# Fitting a minibinder to a strand and helix of a DUF5615 protein

An exposed β-strand poses an awkward chemical problem: its backbone needs precisely placed hydrogen-bond partners, while its side chains impose demands of their own. At this site on a DUF5615 domain-containing protein from Verrucomicrobiota, the strand mixes acidic and hydrophobic residues and lies beside a helix rich in basic ones. Every structure and binding outcome described here was computed, and none was measured in an assay.

Target sequence: MKLLFDQNLSHRLVRALQDLFPDSLHVRHLGLAEADDLEIWNYAKERDLVIVTQDSDYPDWNKLRGAPPRIVWLRCGNASVDEIERKLRHAADRILSMRTQHDVEIVEVW

Starting 93-residue binder: GLDDEYYRLLLSEEERYENENAVLSATLAAYELDDGTYRVLQTFTYYDKKTGDRIRWYFSKTGLSSLPDARARAALYRSYFDEYLAELIAAEQ

This is the structural model for those sequences.
């Protein structure tokens, strides 16, 4: 499973979560740092990436359009990079199950 | 968010398990939409009492063409609560 972290999240999360989510990406690594949400949505859809975001726009679009892409929605407010990593590790079994067990489309973490 | 589609609620069910470490809760709903199709939605919330962390996840099926199909889907989703509950209990051993 490959995650795509949006601009509002630290790119350091890619390396920090490499053991659980190898080959994950940040939008800055793709030249998408200035891309609008629709461009990011379509990029993730075409490449089977799971969008990790703090905004409600991607979850709302998923509820309207369906997967792909699947969404991890962080509702952590001003959490540090270390705290976001810890929460994603705690939720990792739910996140990893998104494609195999029961076809989960959105996981919210807070 | 976006405006909801017009719908008629057919069922709404809740389940909850709590122990000293966690709460697992679920809601299950089925709807008849204005185009004559059905939707079944199940939402889970897990709360870890030690960390305060919360995780929520969803199952949804739309475009179901009949009430029996919606009821069968609801029964399937109902079984997921027992599966996640078993995982929770096993992980605490």
């Amino acid at each position: 499973m490959k995650l795509l972290f949006d601009q509002n999240l630290s790119h350091r999360l890619v390396r920090a979560l490499q053991d659980l989510f190898p080959d994950s990406l940040h939008v800055r690594h793709l030249g998408l740092a200035e891309a609008d949400d629709l461009e990011i949505w379509n990029y993730a859809k075409e490449r089977d990436l799971v969008i990790v975001t703090q905004d409600s726009d991607y979850p709302d679009w998923n509820k309207l359009r369906g997967a792909p892409p699947r969404i991890v929605w962080l509702r952590c407010g001003n959490a540090s990079v270390d705290e976001i990593e810890r929460k994603l590790r705690h939720a990792a079994d739910r996140i990893l199950s998104m494609r195999t067990q029961h076809d989960v489309e959105i996981v919210e973490v807070w | 968010g976006l405006d909801d589609e017009y719908y008629r609620l057919l069922l709404s069910e809740e389940e909850r398990y709590e122990n000293e470490n966690a709460v697992l809760s679920a809601t299950l709903a089925a709807y008849e939409l204005d185009d004559g199709t059905y939707r079944v939605l199940q939402t889970f919330t897990y709360y870890d009492k030690k960390t305060g962390d919360r995780i929520r996840w969803y199952f949804s099926k739309t475009g179901l063409s009949s009430l029996p199909d919606a009821r069968a889907r609801a029964a399937l989703y109902r079984s997921y609560f027992d599966e996640y509950l078993a995982e929770l209990i096993a992980a605490e051993q």

The binder's fourth strand paired with the target strand ending at W110, and also reached the target helix bearing H90 and R94. Each step changed the best design so far, called the parent sequence, and was compared with it.

## The pairing strand

Step 1 made the change T62R, at the end of the binder's fourth strand, and the modelled interaction got stronger. Threonine had made no lasting contact. The longer, positive arginine formed a salt bridge with target E105 and hydrogen-bonded to the backbone of target N62 and K63. Binder S60 also gained backbone pairing with target D103, and binder R73 a salt bridge to it. T62R joined the parent sequence.

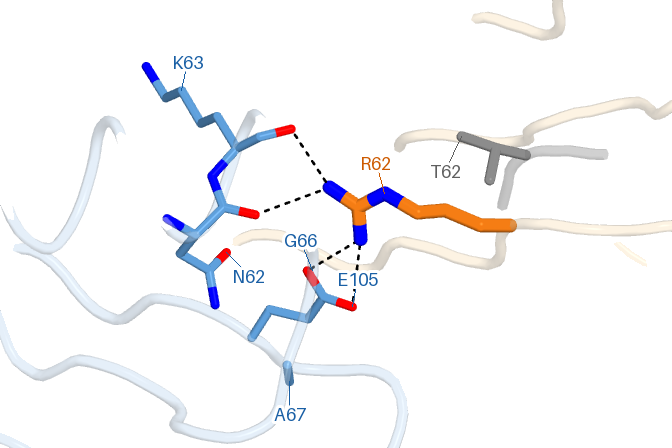
T62R beside target N62, K63 and E105, with the old side chain gray, the new one orange and target residues blue. Here and below, any dashes link polar atoms that lie close in one sampled model; the description keeps to bonds found in a majority of the models.

In step 2, R56A, on the same strand, was predicted to bind far more weakly. Alanine kept the backbone pairing with target E108 and some packing on E108 and W110, but lost the salt bridge to E108. That bridge apparently outweighed any repulsion between the arginine and nearby target R75.

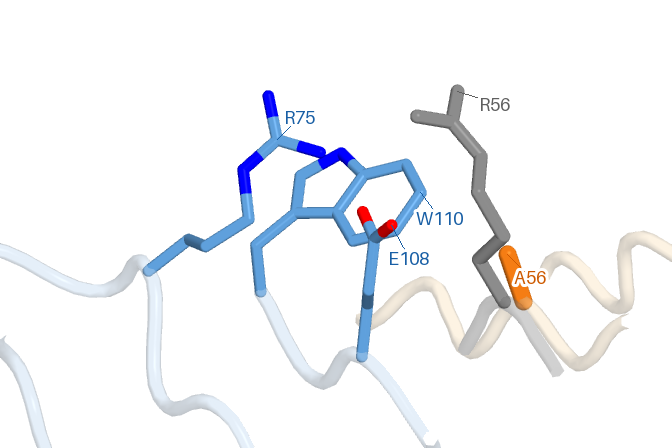
R56A with target R75, E108 and W110.

Step 3 combined D53E, I55F, Y58L and S60Y along this strand, and underperformed in silico. The pairing slid out of register: binder position 58 moved from target E105 and I106 to E108, and position 60 from D103 to E105. Binder E53 kept a salt bridge to target R86 but not K87, and F55 packed farther along the target helix. No single change could be blamed.

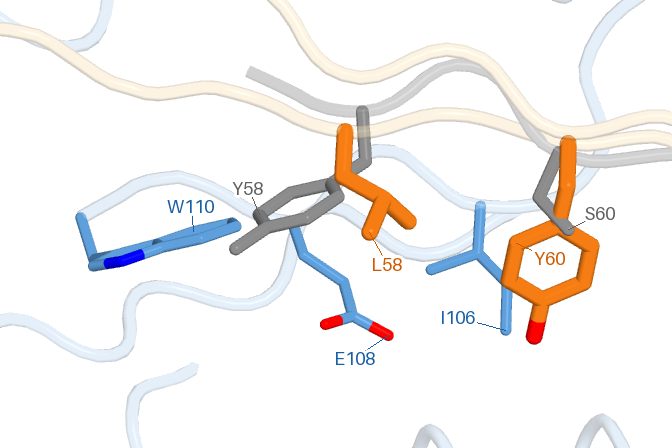
Y58L and S60Y near target I106, E108 and W110, with the old binder laid onto the new pose.

R62A, in step 4, was expected to reduce affinity. Alanine reached neither target E105 nor the backbone of N62 and K63, and binder Y58 lost its backbone pairing. The arginine may therefore have helped to hold the strands together.

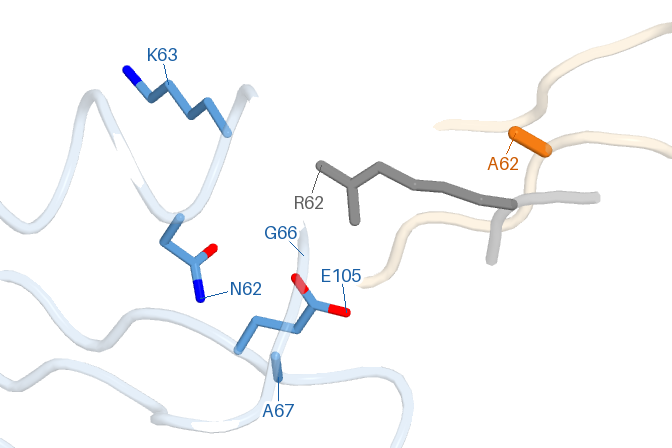
R62A near target N62, K63 and E105.

Step 5 introduced R39E on the binder's third strand with Y58K, S60H and R62T on the fourth, and predicted binding hardly changed. Position 39 made no stable contact in either form. K58 only grazed the target strand, H60 preserved the pairing with target D103, and T62 gave up the arginine's contacts. Something may have offset that loss, but the contacts did not show what. The parent sequence was retained.

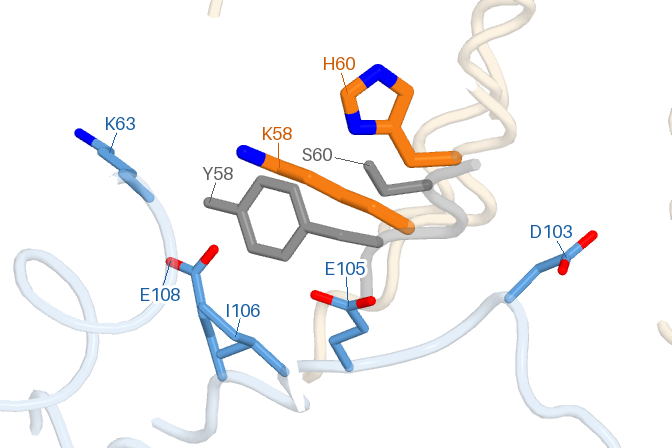
Y58K and S60H with target D103, E105, I106 and E108.

Step 6 brought together L28I on the second strand, Y58N and S60T on the fourth, and Y84R on the binder's helix, and it outperformed the parent sequence in silico. Tyrosine 58 had packed on target I106 and E108, whereas asparagine hydrogen-bonded its side chain to the I106 backbone. T60 kept serine's contacts, and I28 stayed clear of the target. R84 traded packing on target R94 for proximity to its like charge. The credit could not yet be divided, and all four changes were carried forward.

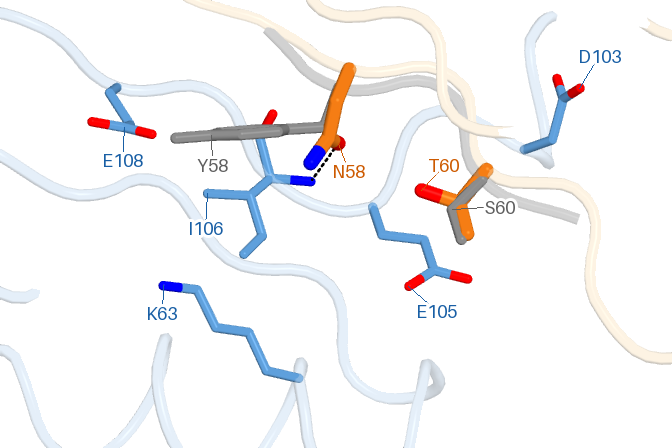
Y58N and S60T with target D103, E105, I106 and E108.

With N58F in step 7, the modelled interaction became much weaker. The ring packed on target I106 and E108, but the hydrogen bonds to the I106 backbone disappeared. Hydrophobic contact seemed a poor substitute for them.

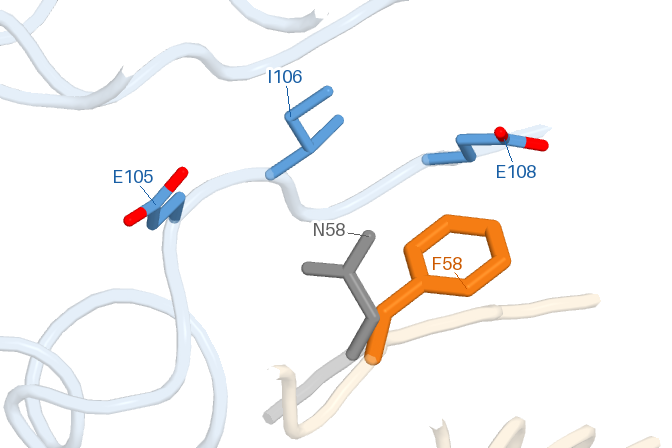
N58F beside target E105, I106 and E108.

## A binder loop and the two-sided interface

Step 8 tried D3Y in a loop near the binder's N-terminus, leaving predicted affinity about the same. Aspartate had brushed target K63, while tyrosine rested on L64. This peripheral contact did not earn the change a place.

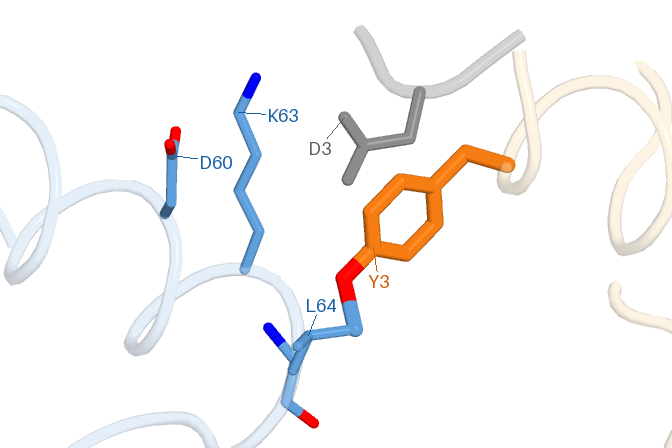
D3Y near target D60, K63 and L64, with the old binder laid onto the new pose.

Step 9 combined D48N on the third strand with I55L, F59I and R62I on the fourth, and was predicted to bind much more weakly. N48 lost the hydrogen bond and packing with target H90, L55 exchanged target R94 for V109, and I59 no longer reached target Q101. The salt bridges from binder position 62 to target E105 and from binder R73 to target D103 vanished too. Polar losses at both ends were a plausible cause, though none was isolated here.

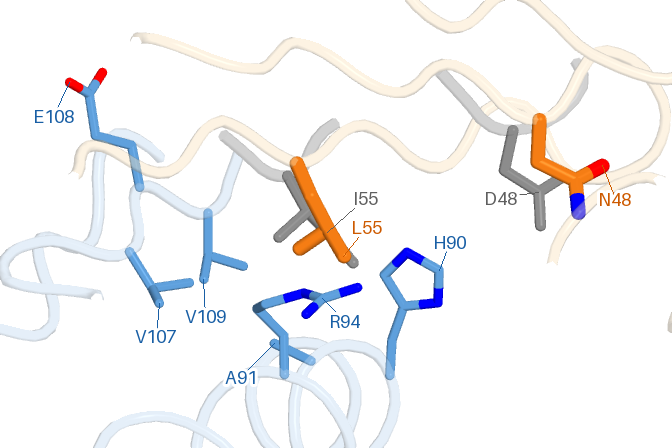
I55L and D48N with target H90, A91, R94 and V109.

## The middle of the paired strands

N58V, in step 10, underperformed in silico. Although valine generally suits β-strands, it made only glancing contact with target residues D103 to I106, and its side chain could not hydrogen-bond. Binder T60 also stopped packing on target E105.

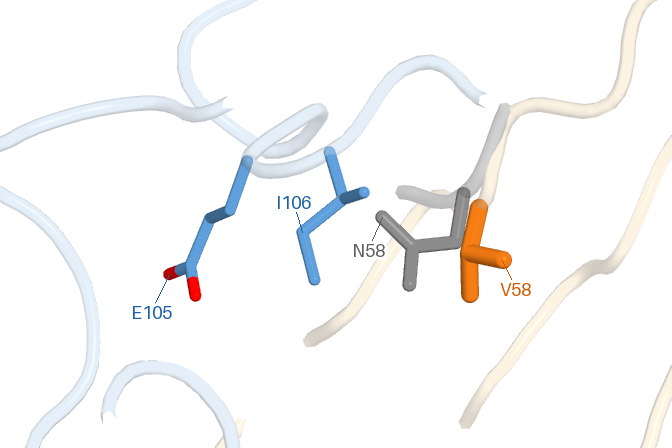
N58V beside target E105 and I106.

Step 11 restored the original residue with N58Y, which was expected to reduce affinity sharply. Tyrosine packed on target I106 and E108 and hydrogen-bonded to E108, yet lost the bonds to the I106 backbone. This lone reversal suggested that Y58N had contributed to the gain in step 6.

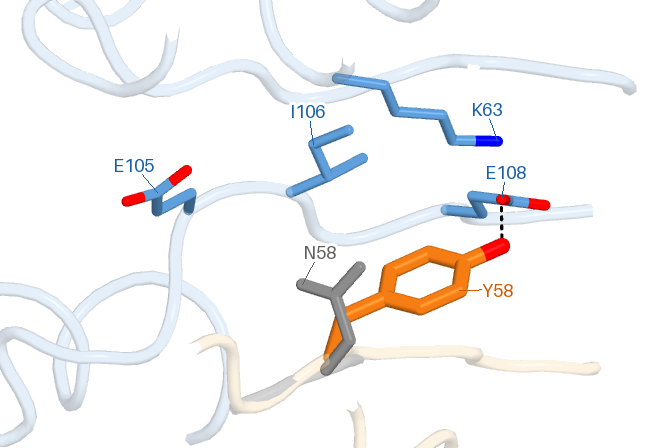
N58Y with target E105, I106 and E108.

In step 12, W57V was predicted to bind more tightly. Tryptophan had packed on target R94, V104 and V107, and valine retained R94 and V104. Binder Y46 now packed on target R94, while binder N58 added backbone pairing with E105 and packing on I106. The smaller, β-branched residue probably let its neighbors settle against the target. W57V entered the parent sequence.

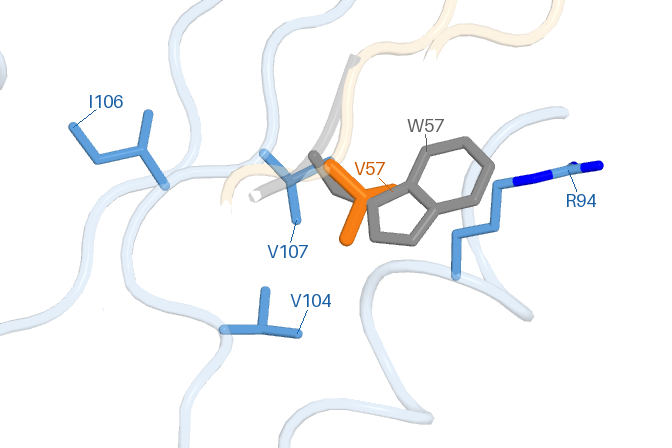
W57V among target R94, V104 and V107.

The modelled interaction weakened with N58D in step 13. Aspartate kept the backbone pairing, but its side chain lost the hydrogen bonds to the target I106 backbone and to E108, and placed a negative charge near E108. Since the two residues are nearly the same shape, the result pointed to asparagine's neutral, hydrogen-donating amide.

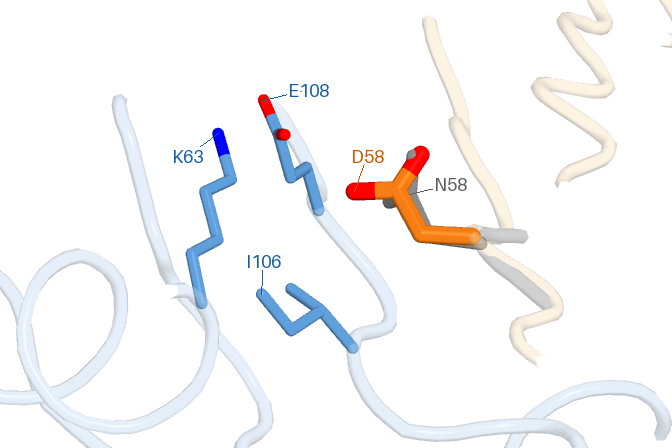
N58D near target I106 and E108.

## The target helix and the interface margins

Step 14 shortened a fourth-strand residue with I55V, and the design performed about as well in silico. Valine still packed on target A91 and R94 but no longer on H90. Binder Y46 took up contact with H90, perhaps compensating. Isoleucine was kept.

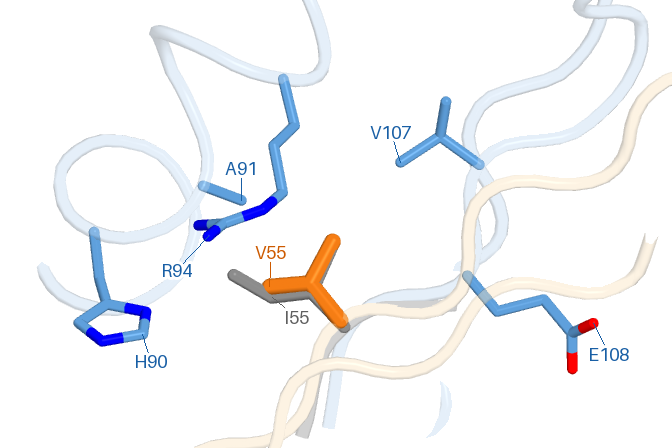
I55V facing target H90, A91 and R94.

Step 15 tried the loop change D3Y on the current parent sequence, and it was expected to reduce affinity. Tyrosine packed on target K63, where aspartate had made no persistent contact, and binder K61 lost its packing on target D103. Other contacts appeared as well, so the decline had no clear explanation.

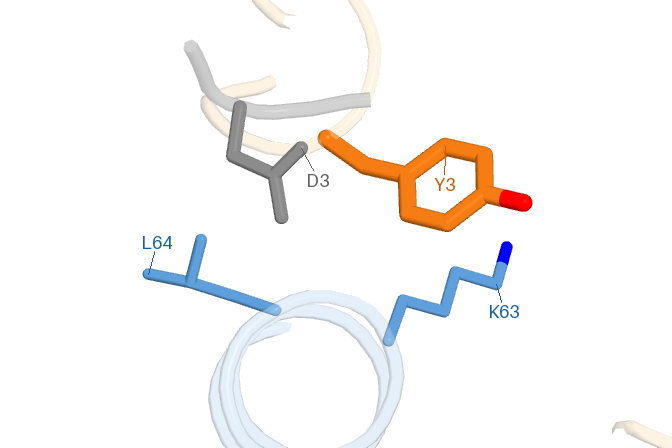
D3Y near target K63 and L64.

D53Q, at the start of the fourth strand, left the modelled interaction essentially unchanged in step 16. Glutamine gave up the salt bridges to target R86 and K87, but hydrogen-bonded to the K87 backbone and H90 and packed on both. Neutral polar contacts could apparently stand in for charge here. Aspartate remained in the parent sequence.

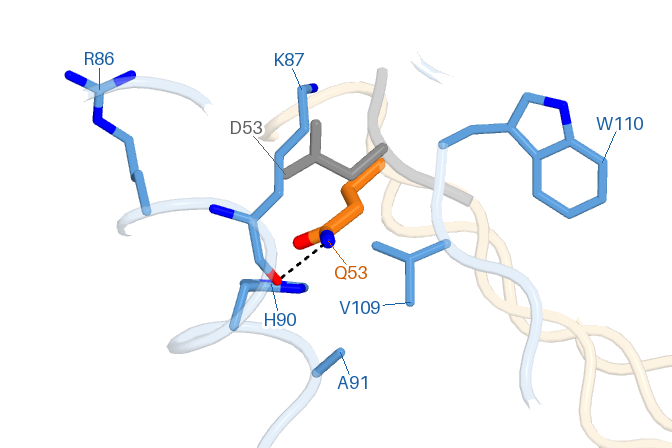
D53Q with target R86, K87 and H90.

Step 17 placed T60W farther along that strand, and the design underperformed by a wide margin in silico. Tryptophan kept the pairing with target D103 and added packing on E105. However, the Y46 packing on target R94, the D48 hydrogen bond to target H90 and the K61 packing on target D103 were lost. Its bulk may have disturbed how the whole binder sat.

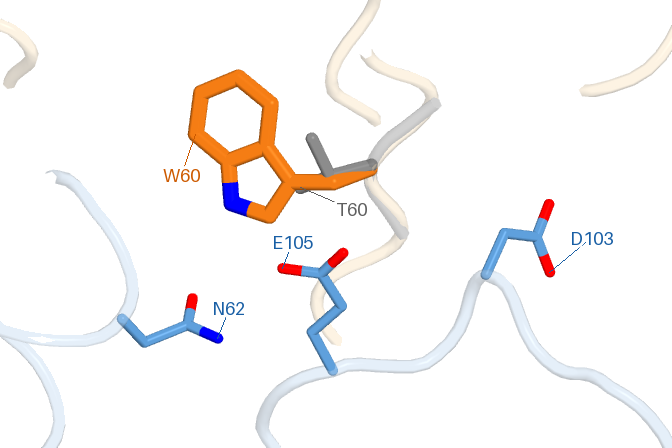
T60W near target N62, D103 and E105.

L10V, on the binder's first strand, made no appreciable difference to predicted binding in step 18. Neither residue made lasting contact with the target, and the change was not adopted.

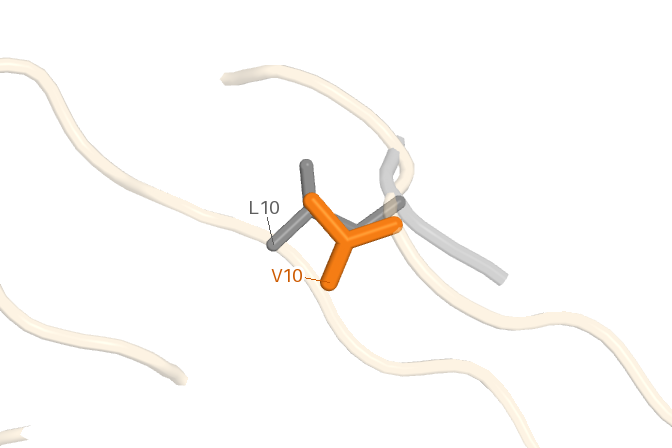
L10V, with no target residue close enough to be drawn.

## What this target wants from a binder

The best design came from step 12 and carried L28I, W57V, Y58N, S60T, T62R and Y84R. It was predicted to bind far more tightly than the starting design, with a confidently modelled interface.

Final binder: GLDDEYYRLLLSEEERYENENAVLSATIAAYELDDGTYRVLQTFTYYDKKTGDRIRVNFTKRGLSSLPDARARAALYRSYFDERLAELIAAEQ

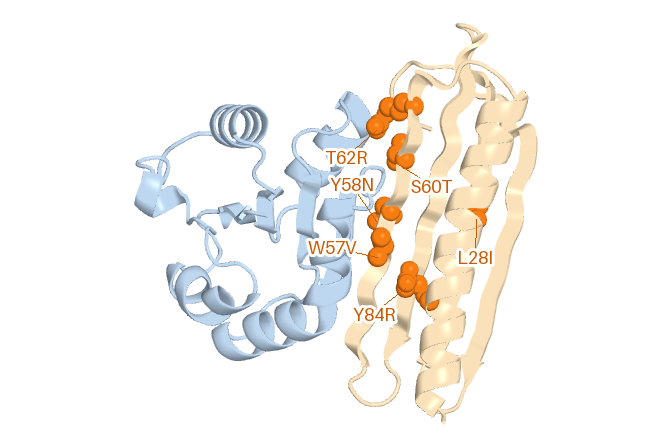
The final complex, with the target pale blue, the binder pale orange and side chains that differ from the start as orange spheres.

The predictions favor a binder strand paired in register with the target from D103 to W110, with positive side chains meeting its acids. Arginine at binder position 56, facing target E108, mattered greatly. Arginine at 62, facing E105, helped, although one combination tolerated its loss. Between them, the predictions favor asparagine at 58, able to hydrogen-bond to the target I106 backbone, and compact valine over tryptophan at 57.

Against the target helix, they support isoleucine or valine at binder position 55 and aspartate or glutamine at 53, with binder Y46 and D48 contacting target R94 and H90. They disfavor aromatic, acidic or purely hydrophobic replacements for N58, tryptophan at 60, and combinations that shift the register. Extra packing alone was a poor guide, since several larger side chains touched more of the target while predicted affinity fell.